Designing a minibinder against a Paenibacillus JAMM protein

The surface our binder covers is a short helix with exposed aromatic and aliphatic side chains, bordered by loops that offer backbone groups for hydrogen bonding, with arginines at the rim. It belongs to a Paenibacillus protein annotated as proteasome lid subunit RPN8/RPN11, which contains a Jab1/MPN metalloenzyme (JAMM) motif. Nothing here comes from measurement; every structure and every effect is predicted.

The target sequence is: MESIAITHQASEQLLTICRAALPKEACGVLVGTAAAEGNPATVTHIHAITNIHEDPLRSFRFHPGEWISVYYGMQKNRQALVGFFHSHPTTSAVPSKRDALGFPASGRQNSYWIISMAGGSAPVVQPYRLDNHTFRPLVLMLA

The starting binder, 78 residues long, is: NEEFDALAEELLEKARLIRRYYRSIGQDERAEYKYDFFDEVIEILSEKPDDEAIDLLKAALDLAAEMFGDPIEAAESQ

Structure prediction before any mutation:
């Protein structure tokens, strides 16, 4: 059973970002520490990226310039890319067929997090691994 | 800016290879999405092709290399 972690502070930031974007899908990059020595990869920082999709209530697309800037900053600061996220304003945290198209590059160790805002005061955060075109759920741990 | 132009041409070449690959395996929508991404990066950075834009273009080349490898591996498993 594969786990992935997020700090309390990063979790609160993630939900704040997703809530503020409503009714649009929020999206962005999850940064932190890589998995090591029995410890799961851990998200410690969130980088929101502007959703420039033409239908942003139902889809997301990263602003290309913003994503490249974040990627450059991670290289420069030797930060680990833990994954990518987007929100579902009104549907469950189940990936759609088109969700894979919206994420930029997919390295072998990236995670894909979906945050459902459909529960109102109780959002659902579900991280996934993309294995051979299949989204496999990960166990989320608060760190 | 000669360095910017050379890197931009290299990035477009990689984007064309990525597009050609995804088209060849029937993933036309993905092919166009990935190409448009890099084309738009070049357009954005070309507004001010200074040293920072060159650094960002080099980062984009690194990203394209990751995307090219990942799409090929995924397609071979189909």
């Amino acid at each position: 059973m594969e786990s992935i972690a997020i700090t309390h502070q990063a979790s609160e930031q993630l939900l704040t970002i997703c809530r503020a974007a409503l009714p649009k899908e929020a999206c962005g990059v999850l940064v932190g520490t890589a998995a090591a020595e029995g410890n799961p990869a851990t998200v410690t920082h969130i980088h929101a990226i502007t959703n420039i999709h033409e239908d942003p209530l139902r889809s997301f697309r990263f602003h290309p310039g913003e994503w490249i800037s974040v990627y450059y900053g991670m290289q420069k600061n030797r930060q680990a890319l833990v994954g990518f996220f987007h929100s579902h304003p009104t549907t469950s945290a189940v990936p759609s067929k088109r969700d894979a198209l919206g994420f930029p590059a997919s390295g072998r160790q990236n995670s894909y997090w979906i945050i459902s805002m459909a529960g109102g005061s109780a959002p659902v955060v579900q991280p996934y691994r993309l294995d051979n075109h299949t989204f496999r759920p990960l166990v989320l741990m608060l760190a | 800016n000669e360095e910017f132009d050379a890197l931009a041409e290299e990035l477009l070449e990689k984007a064309r290879l990525i597009r050609r690959y995804y088209r060849s395996i029937g993933q036309d929508e993905r092919a166009e999405y990935k190409y448009d991404f890099f084309d738009e990066v070049i357009e954005i950075l070309s507004e001010k092709p200074d040293d920072e834009a060159i650094d960002l273009l080099k980062a984009a080349l690194d990203l394209a290399a990751e995307m090219f490898g990942d799409p090929i591996e995924a397609a071979e498993s189909q």

The binder's second and third helices form the interface. Its Phe37, Val41, Leu56, Ala59, Ala60 and Leu63 cover the target's Pro64, Trp67, Ile68, Tyr71 and Tyr72. At the edges, binder Glu29 and Glu40 form salt bridges with target Arg98 and Arg61, respectively. Each mutant is made from, and compared with, the best design so far, which we call the current lead.

Q: In the computational model, does F37Y+D55K+E66F tighten or loosen the complex?

A: It loosens it greatly, and the binder has no reliable placement. In the current lead, Phe37 lies against target Pro64, Trp67 and Ile68, while Asp55 and Glu66 hydrogen-bond to target Tyr72 and Tyr71. Burying a hydroxyl or removing either acceptor could be costly.

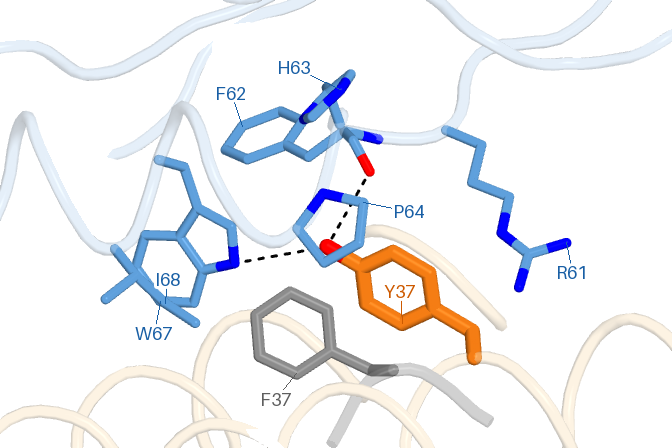
F37Y near target Pro64, Trp67 and Ile68, with the old side chain gray, the new one orange and target residues blue. Throughout, dashed lines are the polar contacts of just the one model drawn; a bond that most other predictions lack is treated as absent in the text.

Q: What does M67R do to target engagement?

A: Probably little; predicted binding is about the same, and we keep the current lead. This third-helix position trades contact with target Ala105 for target Leu81, perhaps because arginine's long stem can pack much as methionine does.

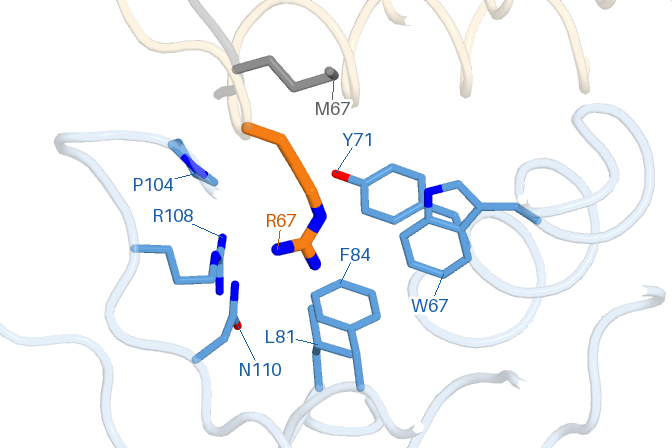
M67R among target Trp67, Tyr71 and Leu81.

Q: Could Y33F+F37Y+E66R weaken the interaction?

A: Yes, severely, in the prediction, and the binder shifts. Without its hydroxyl, binder residue 33 loses a hydrogen bond to the target's Gly102 backbone, and it also leaves target Arg61. Binder Tyr37 exchanges target Ile68 for Pro104, although binder Arg66 keeps the bond to target Tyr71.

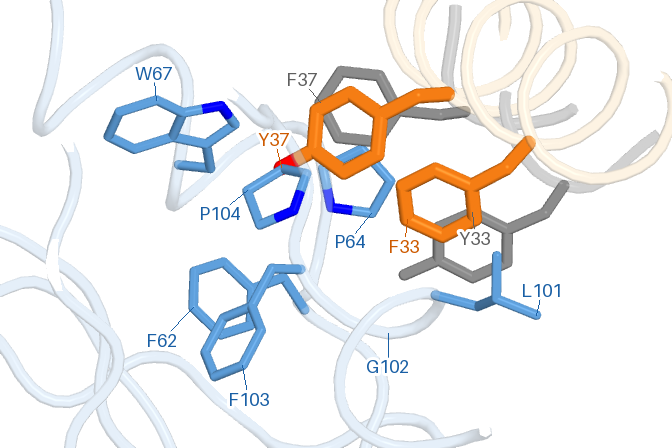
F37Y and Y33F near target Pro64, Trp67, Gly102 and Pro104.

Q: Tighter or looser binding after Y35F+L63Y?

A: Tighter, the model predicts, and this becomes the current lead. Binder Tyr63 keeps leucine's packing against target Trp67 and Tyr71, reaches target Ile68, and hydrogen-bonds to the target's Trp67 and Ala105 backbone. Binder residue 35 has no lasting target contact either way, so Tyr63 is the likelier contributor, though neither mutation is tested alone.

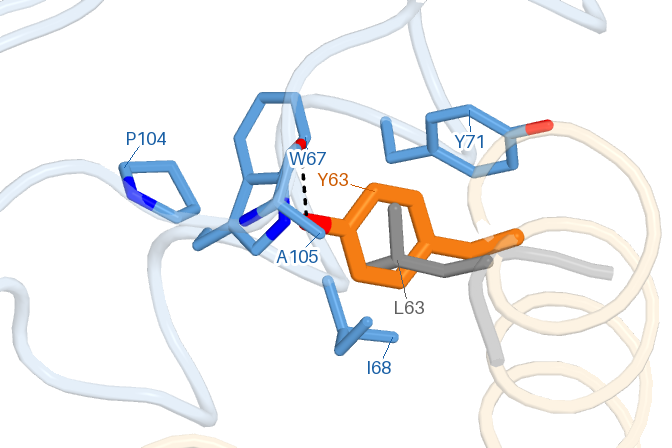
L63Y among target Trp67, Ile68, Tyr71 and Ala105.

Q: Does Q27E+M67F+D70G tighten or loosen the modelled complex?

A: It loosens it sharply, leaving no trustworthy arrangement. Beforehand, the binder's loop residue Gln27 grazes target His133, its Met67 rests on target Ala105, and its Asp70 holds no steady partner. A rigid ring may fit poorly, or glycine may destabilize the third helix.

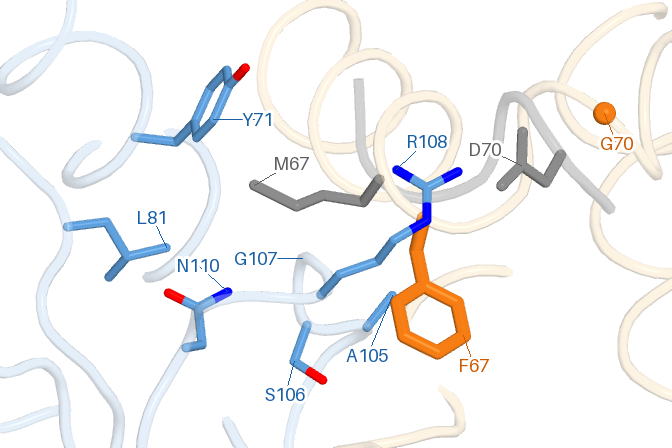
M67F and D70G, laid onto the earlier design's pose, near target Ala105, Ser106 and Gly107.

Q: What do you predict for target engagement after R30K+E40Y+Y63W?

A: Much weaker engagement is expected, with the binder displaced. Its residue 30 leaves target Leu101, and its residue 40 loses target Pro64 and the Arg61 salt bridge. Binder Trp63 touches only target Tyr71, making neither of tyrosine's hydrogen bonds.

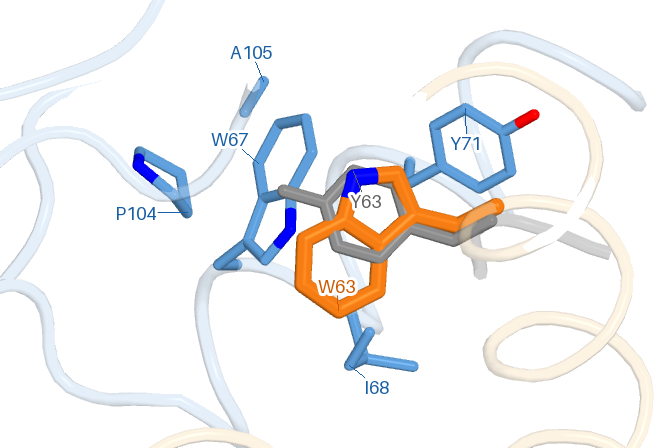
Y63W beside target Trp67, Tyr71 and Ala105.

Q: Could E29M+F68Q weaken the interaction?

A: Yes, a large loss is predicted, and the model cannot place the binder with confidence. In the current lead, Glu29 leans on target Leu101 and Phe68 only brushes target Ala105. Such modest contacts do not readily explain the result.

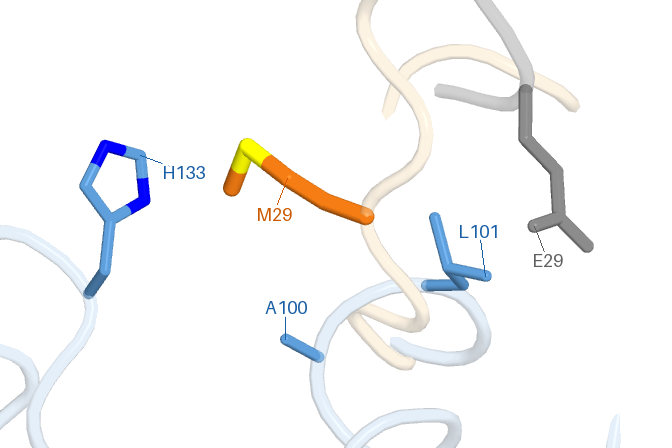
E29M, laid onto the earlier design's pose, near target Ala100, Leu101 and His133.

Q: Tighter or looser binding after E29G?

A: Far looser, by prediction. Glycine gives up target Leu101 and the binder moves: its Glu32 picks up target His53 and Arg98, but its Tyr33 and Glu40 lose target Arg61, and its Val41 loses target Pro64. This single mutation suggests that Glu29 helps position the second helix, through packing, charge or helix stability.

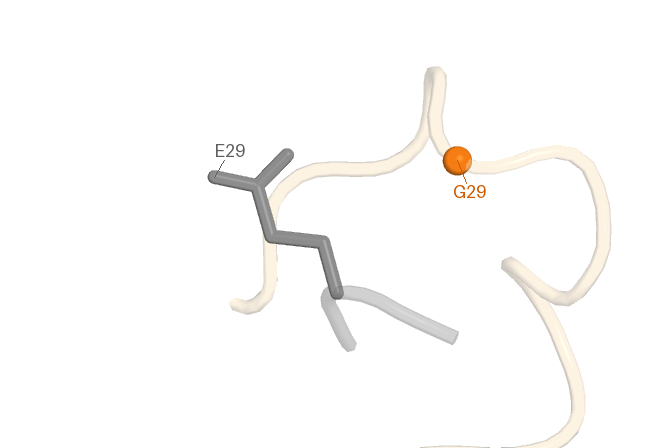
E29G, with the old binder laid onto the new pose and no target residue close enough to draw.

Q: In the model, does Y33M+L56W tighten or loosen the complex?

A: It loosens it greatly, and no dependable complex emerges. Binder Tyr33 spans target Arg61, Leu101 and Gly102 in the current lead, while binder Leu56 fits against target Ile68 and Tyr72. Methionine may cover the loops poorly, and tryptophan may crowd the helix.

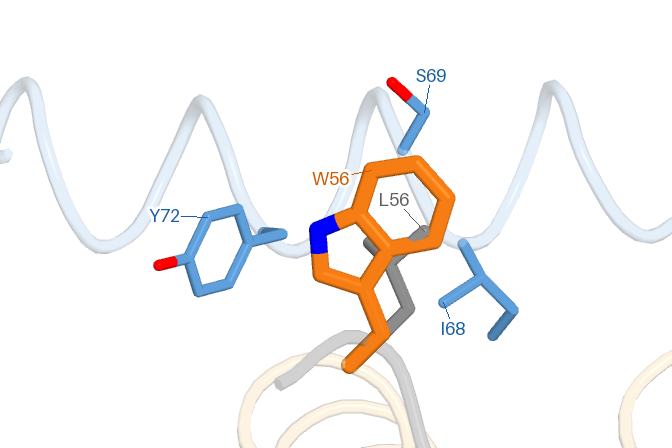
L56W beside target Ile68, Ser69 and Tyr72.

Q: What consequence should V41W have for target engagement?

A: The forecast is much weaker engagement. Binder Trp41 keeps target Pro64 and Ile68 and adds Gly65, but the binder's Glu40, Asp55 and Leu56 lose packing against target Pro64, Tyr72 and Ile68, respectively. The big ring seems to prop the surfaces apart, gaining contact at its neighbours' expense.

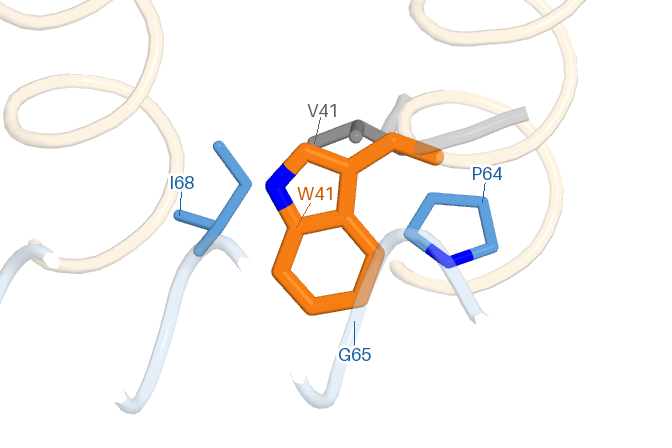
V41W beside target Pro64, Gly65 and Ile68.

Q: Could I44V+A59I weaken the interaction?

A: Yes, the computed interaction is far weaker, with the binder's position uncertain. Its Ile44 only skims target His63 and Gly65 beforehand, whereas its Ala59 sits directly against target Tyr72. A branched side chain may lack room there.

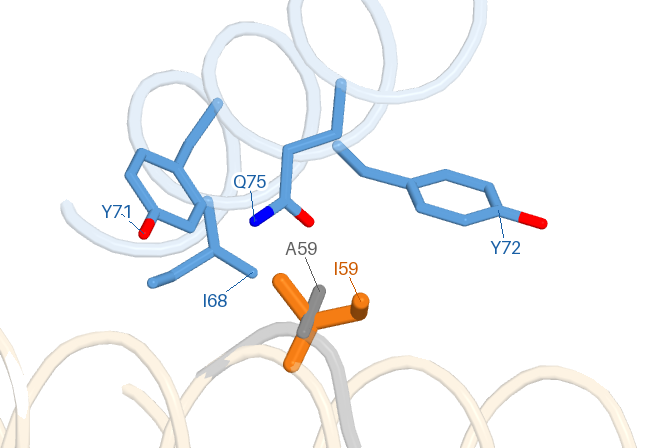
A59I among target Ile68, Tyr71, Tyr72 and Gln75.

Q: Tighter or looser binding after Q27R+R30N+M67Q?

A: Much looser in the model, which finds no convincing fit. The mutations replace binder side chains that graze target His133 and rest on target Leu101 and Ala105, respectively. Asparagine may lack arginine's reach, but we cannot separate the three effects.

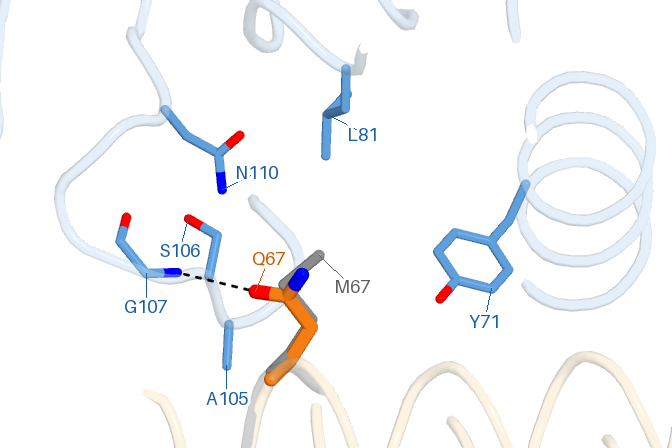
M67Q near target Tyr71, Leu81 and Ala105.

Q: Does Q27Y+F37R tighten or loosen the computed complex?

A: It loosens it drastically, with no clear binding arrangement. Binder Gln27 is peripheral, but binder Phe37 occupies the hydrophobic patch of target Pro64, Trp67 and Ile68. Burying a charge there is the more plausible problem.

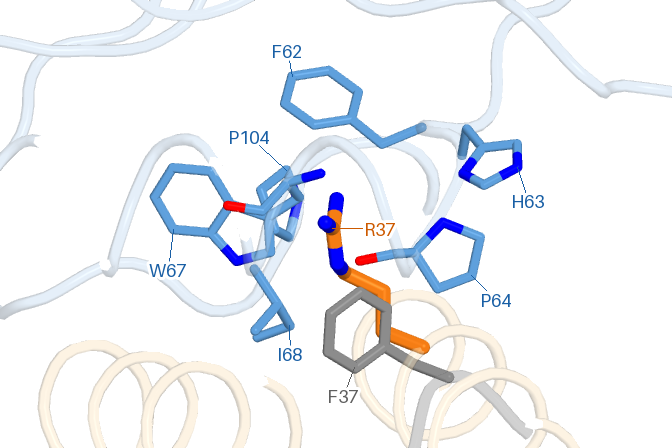
F37R, laid onto the earlier design's pose, near target Pro64, Trp67 and Ile68.

Q: How should F37L+E40W+A59L affect target engagement?

A: Predicted engagement falls steeply, and the binder's placement is unresolved. The mutant removes the ring lying on target Trp67, removes the charge paired with target Arg61, and adds bulk against target Tyr72. Any of these could contribute.

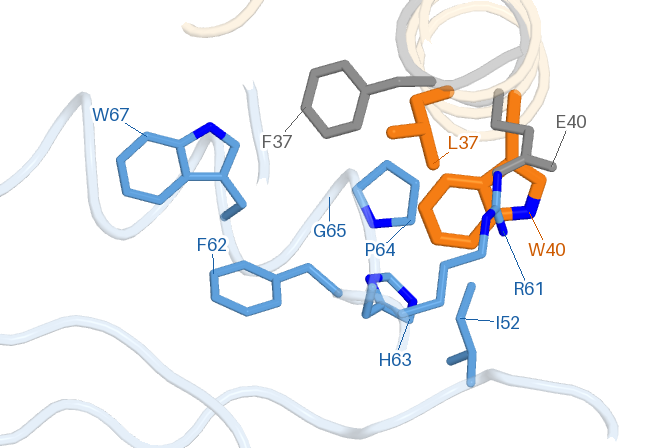
F37L and E40W, laid onto the earlier design's pose, near target Arg61, Pro64 and Trp67.

Q: Could L56Q+A60I weaken the interaction?

A: Yes, it is expected to weaken it greatly, and no credible complex appears. Binder Leu56 and Ala60 both meet target Ile68 in the current lead. Glutamine brings polarity to that greasy spot, and isoleucine may overfill it.

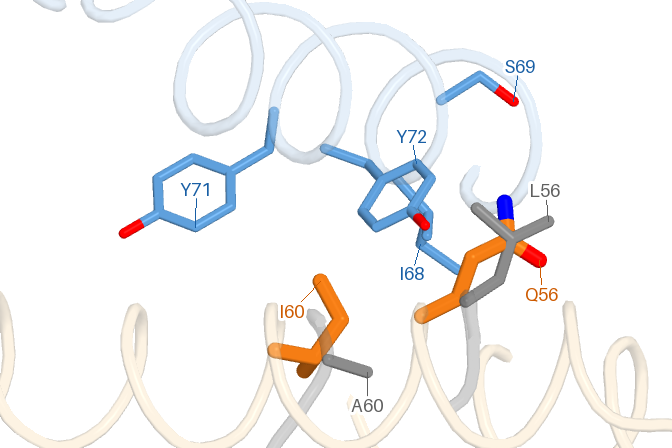
L56Q and A60I near target Ile68, Ser69 and Tyr72.

Q: Tighter or looser binding after P71M?

A: Tighter, by prediction, and the mutation joins the current lead. Binder Pro71 has no persistent target contact, and Met71 merely brushes target Ser106, so contacts explain little. Proline lacks the backbone hydrogen that helices use for bonding, and replacing it may steady the third helix.

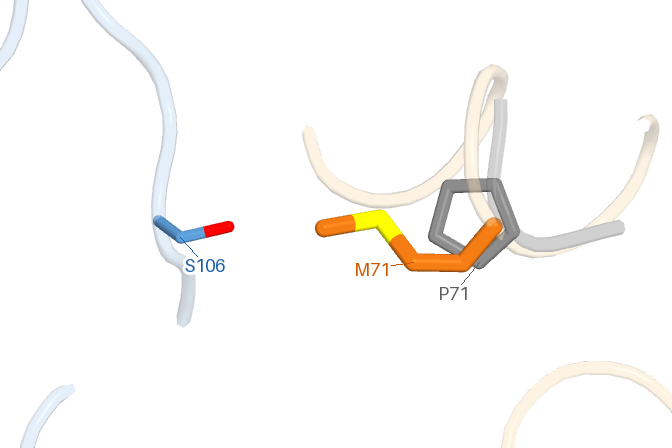
P71M near target Ser106.

Q: In the model, does K34Q+I44E+S46A tighten or loosen the complex?

A: It tightens it, and all three second-helix mutations carry forward. Binder residue 34 moves its hydrogen bond from the backbone of target Phe103 to that of Pro104. Binder residue 44 still skims target His63 and Gly65, and 46 stays out of steady contact. Meanwhile, the binder's Arg30 gains bonds to the target backbone at Leu101 and Phe103, and its Tyr33 at Gly102. This network may outweigh some lost packing on target Leu101 and Ile68, though no single mutation can take the credit.

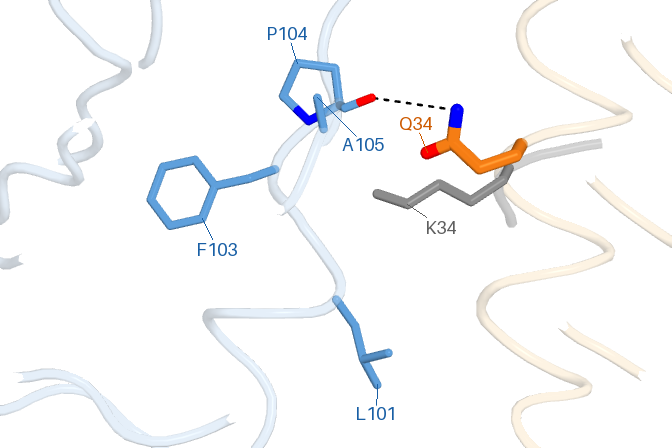
K34Q beside target Leu101, Phe103 and Pro104.

Q: What do you predict for target engagement after Q34K+E44L+Y63E?

A: Much weaker engagement is computed. Binder Glu63 still lies against target Trp67 and Tyr71, but loses target Ile68 and tyrosine's hydrogen bonds, which in the current lead go to the target's Trp67 and Pro104 backbone. Binder Lys34 returns to target Phe103, while binder Arg30 and Tyr33 lose bonds to the target backbone. Binder Leu44 remains marginal, so the other two mutations are the likelier causes.

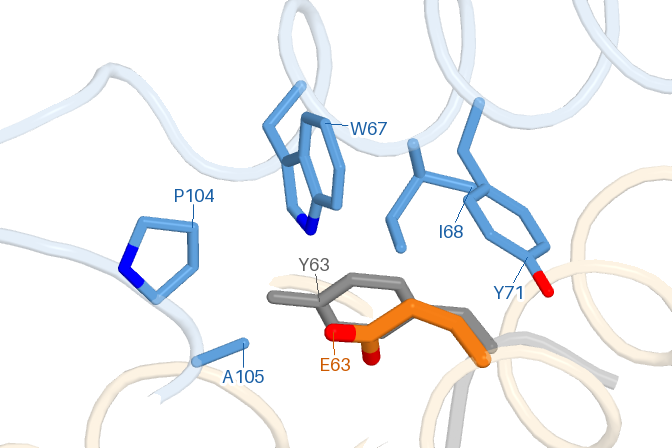
Y63E among target Trp67, Ile68, Tyr71 and Pro104.

Q: Could R30L+D62F+Y63D weaken the interaction?

A: Yes, greatly, says the model, which no longer places the binder reliably. Leucine cannot reproduce binder Arg30's bonds to the target backbone at Ala100, Leu101 and Phe103, nor phenylalanine the bond from binder Asp62 to target Gln75. Aspartate also puts a charge where binder Tyr63 meets hydrophobic surface.

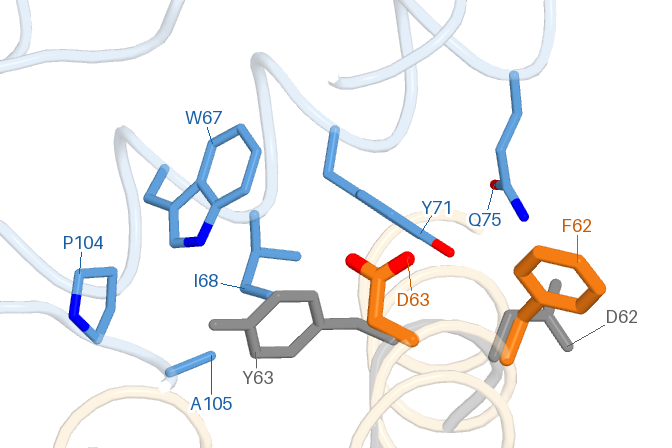
Y63D and D62F, laid onto the earlier design's pose, near target Trp67, Tyr71 and Gln75.

The best design overall carries K34Q+Y35F+I44E+S46A+L63Y+P71M. It is predicted to bind far better than the start, with a confidently modelled interface.

Its sequence is: NEEFDALAEELLEKARLIRRYYRSIGQDERAEYQFDFFDEVIEELAEKPDDEAIDLLKAALDYAAEMFGDMIEAAESQ

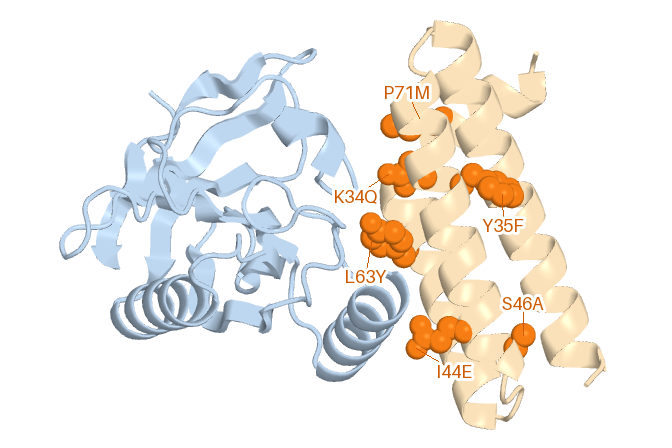
The whole final complex, with the target pale blue, the binder pale orange and side chains that differ from the start as orange spheres.

So what does this target want? The predictions favor a close hydrophobic fit over its Pro64, Trp67, Ile68 and Tyr72, supplied by the binder's aromatic Phe37, medium-sized Val41 and Leu56, and small Ala59 and Ala60. At binder position 63 they favor tyrosine, whose ring covers the target helix while its hydroxyl reaches the adjoining loop.

Around that core, they favor hydrogen-bonding side chains, binder Arg30, Tyr33 and Gln34, facing the target backbone from Ala100 to Pro104. The rim is acidic: binder Glu29 and Glu40 pair with target Arg98 and Arg61, and binder Asp55, Asp62 and Glu66 bond to target Tyr72, Gln75 and Tyr71. Methionine is preferred to proline at binder position 71.

The clearest things to avoid in the binder, each tested alone, are glycine at 29 and tryptophan at 41. Less certainly, because the mutations come in combinations, the predictions also disfavor charge at 37 or 63, extra bulk at 56, 59 or 60, and giving up the rim's polar bonds.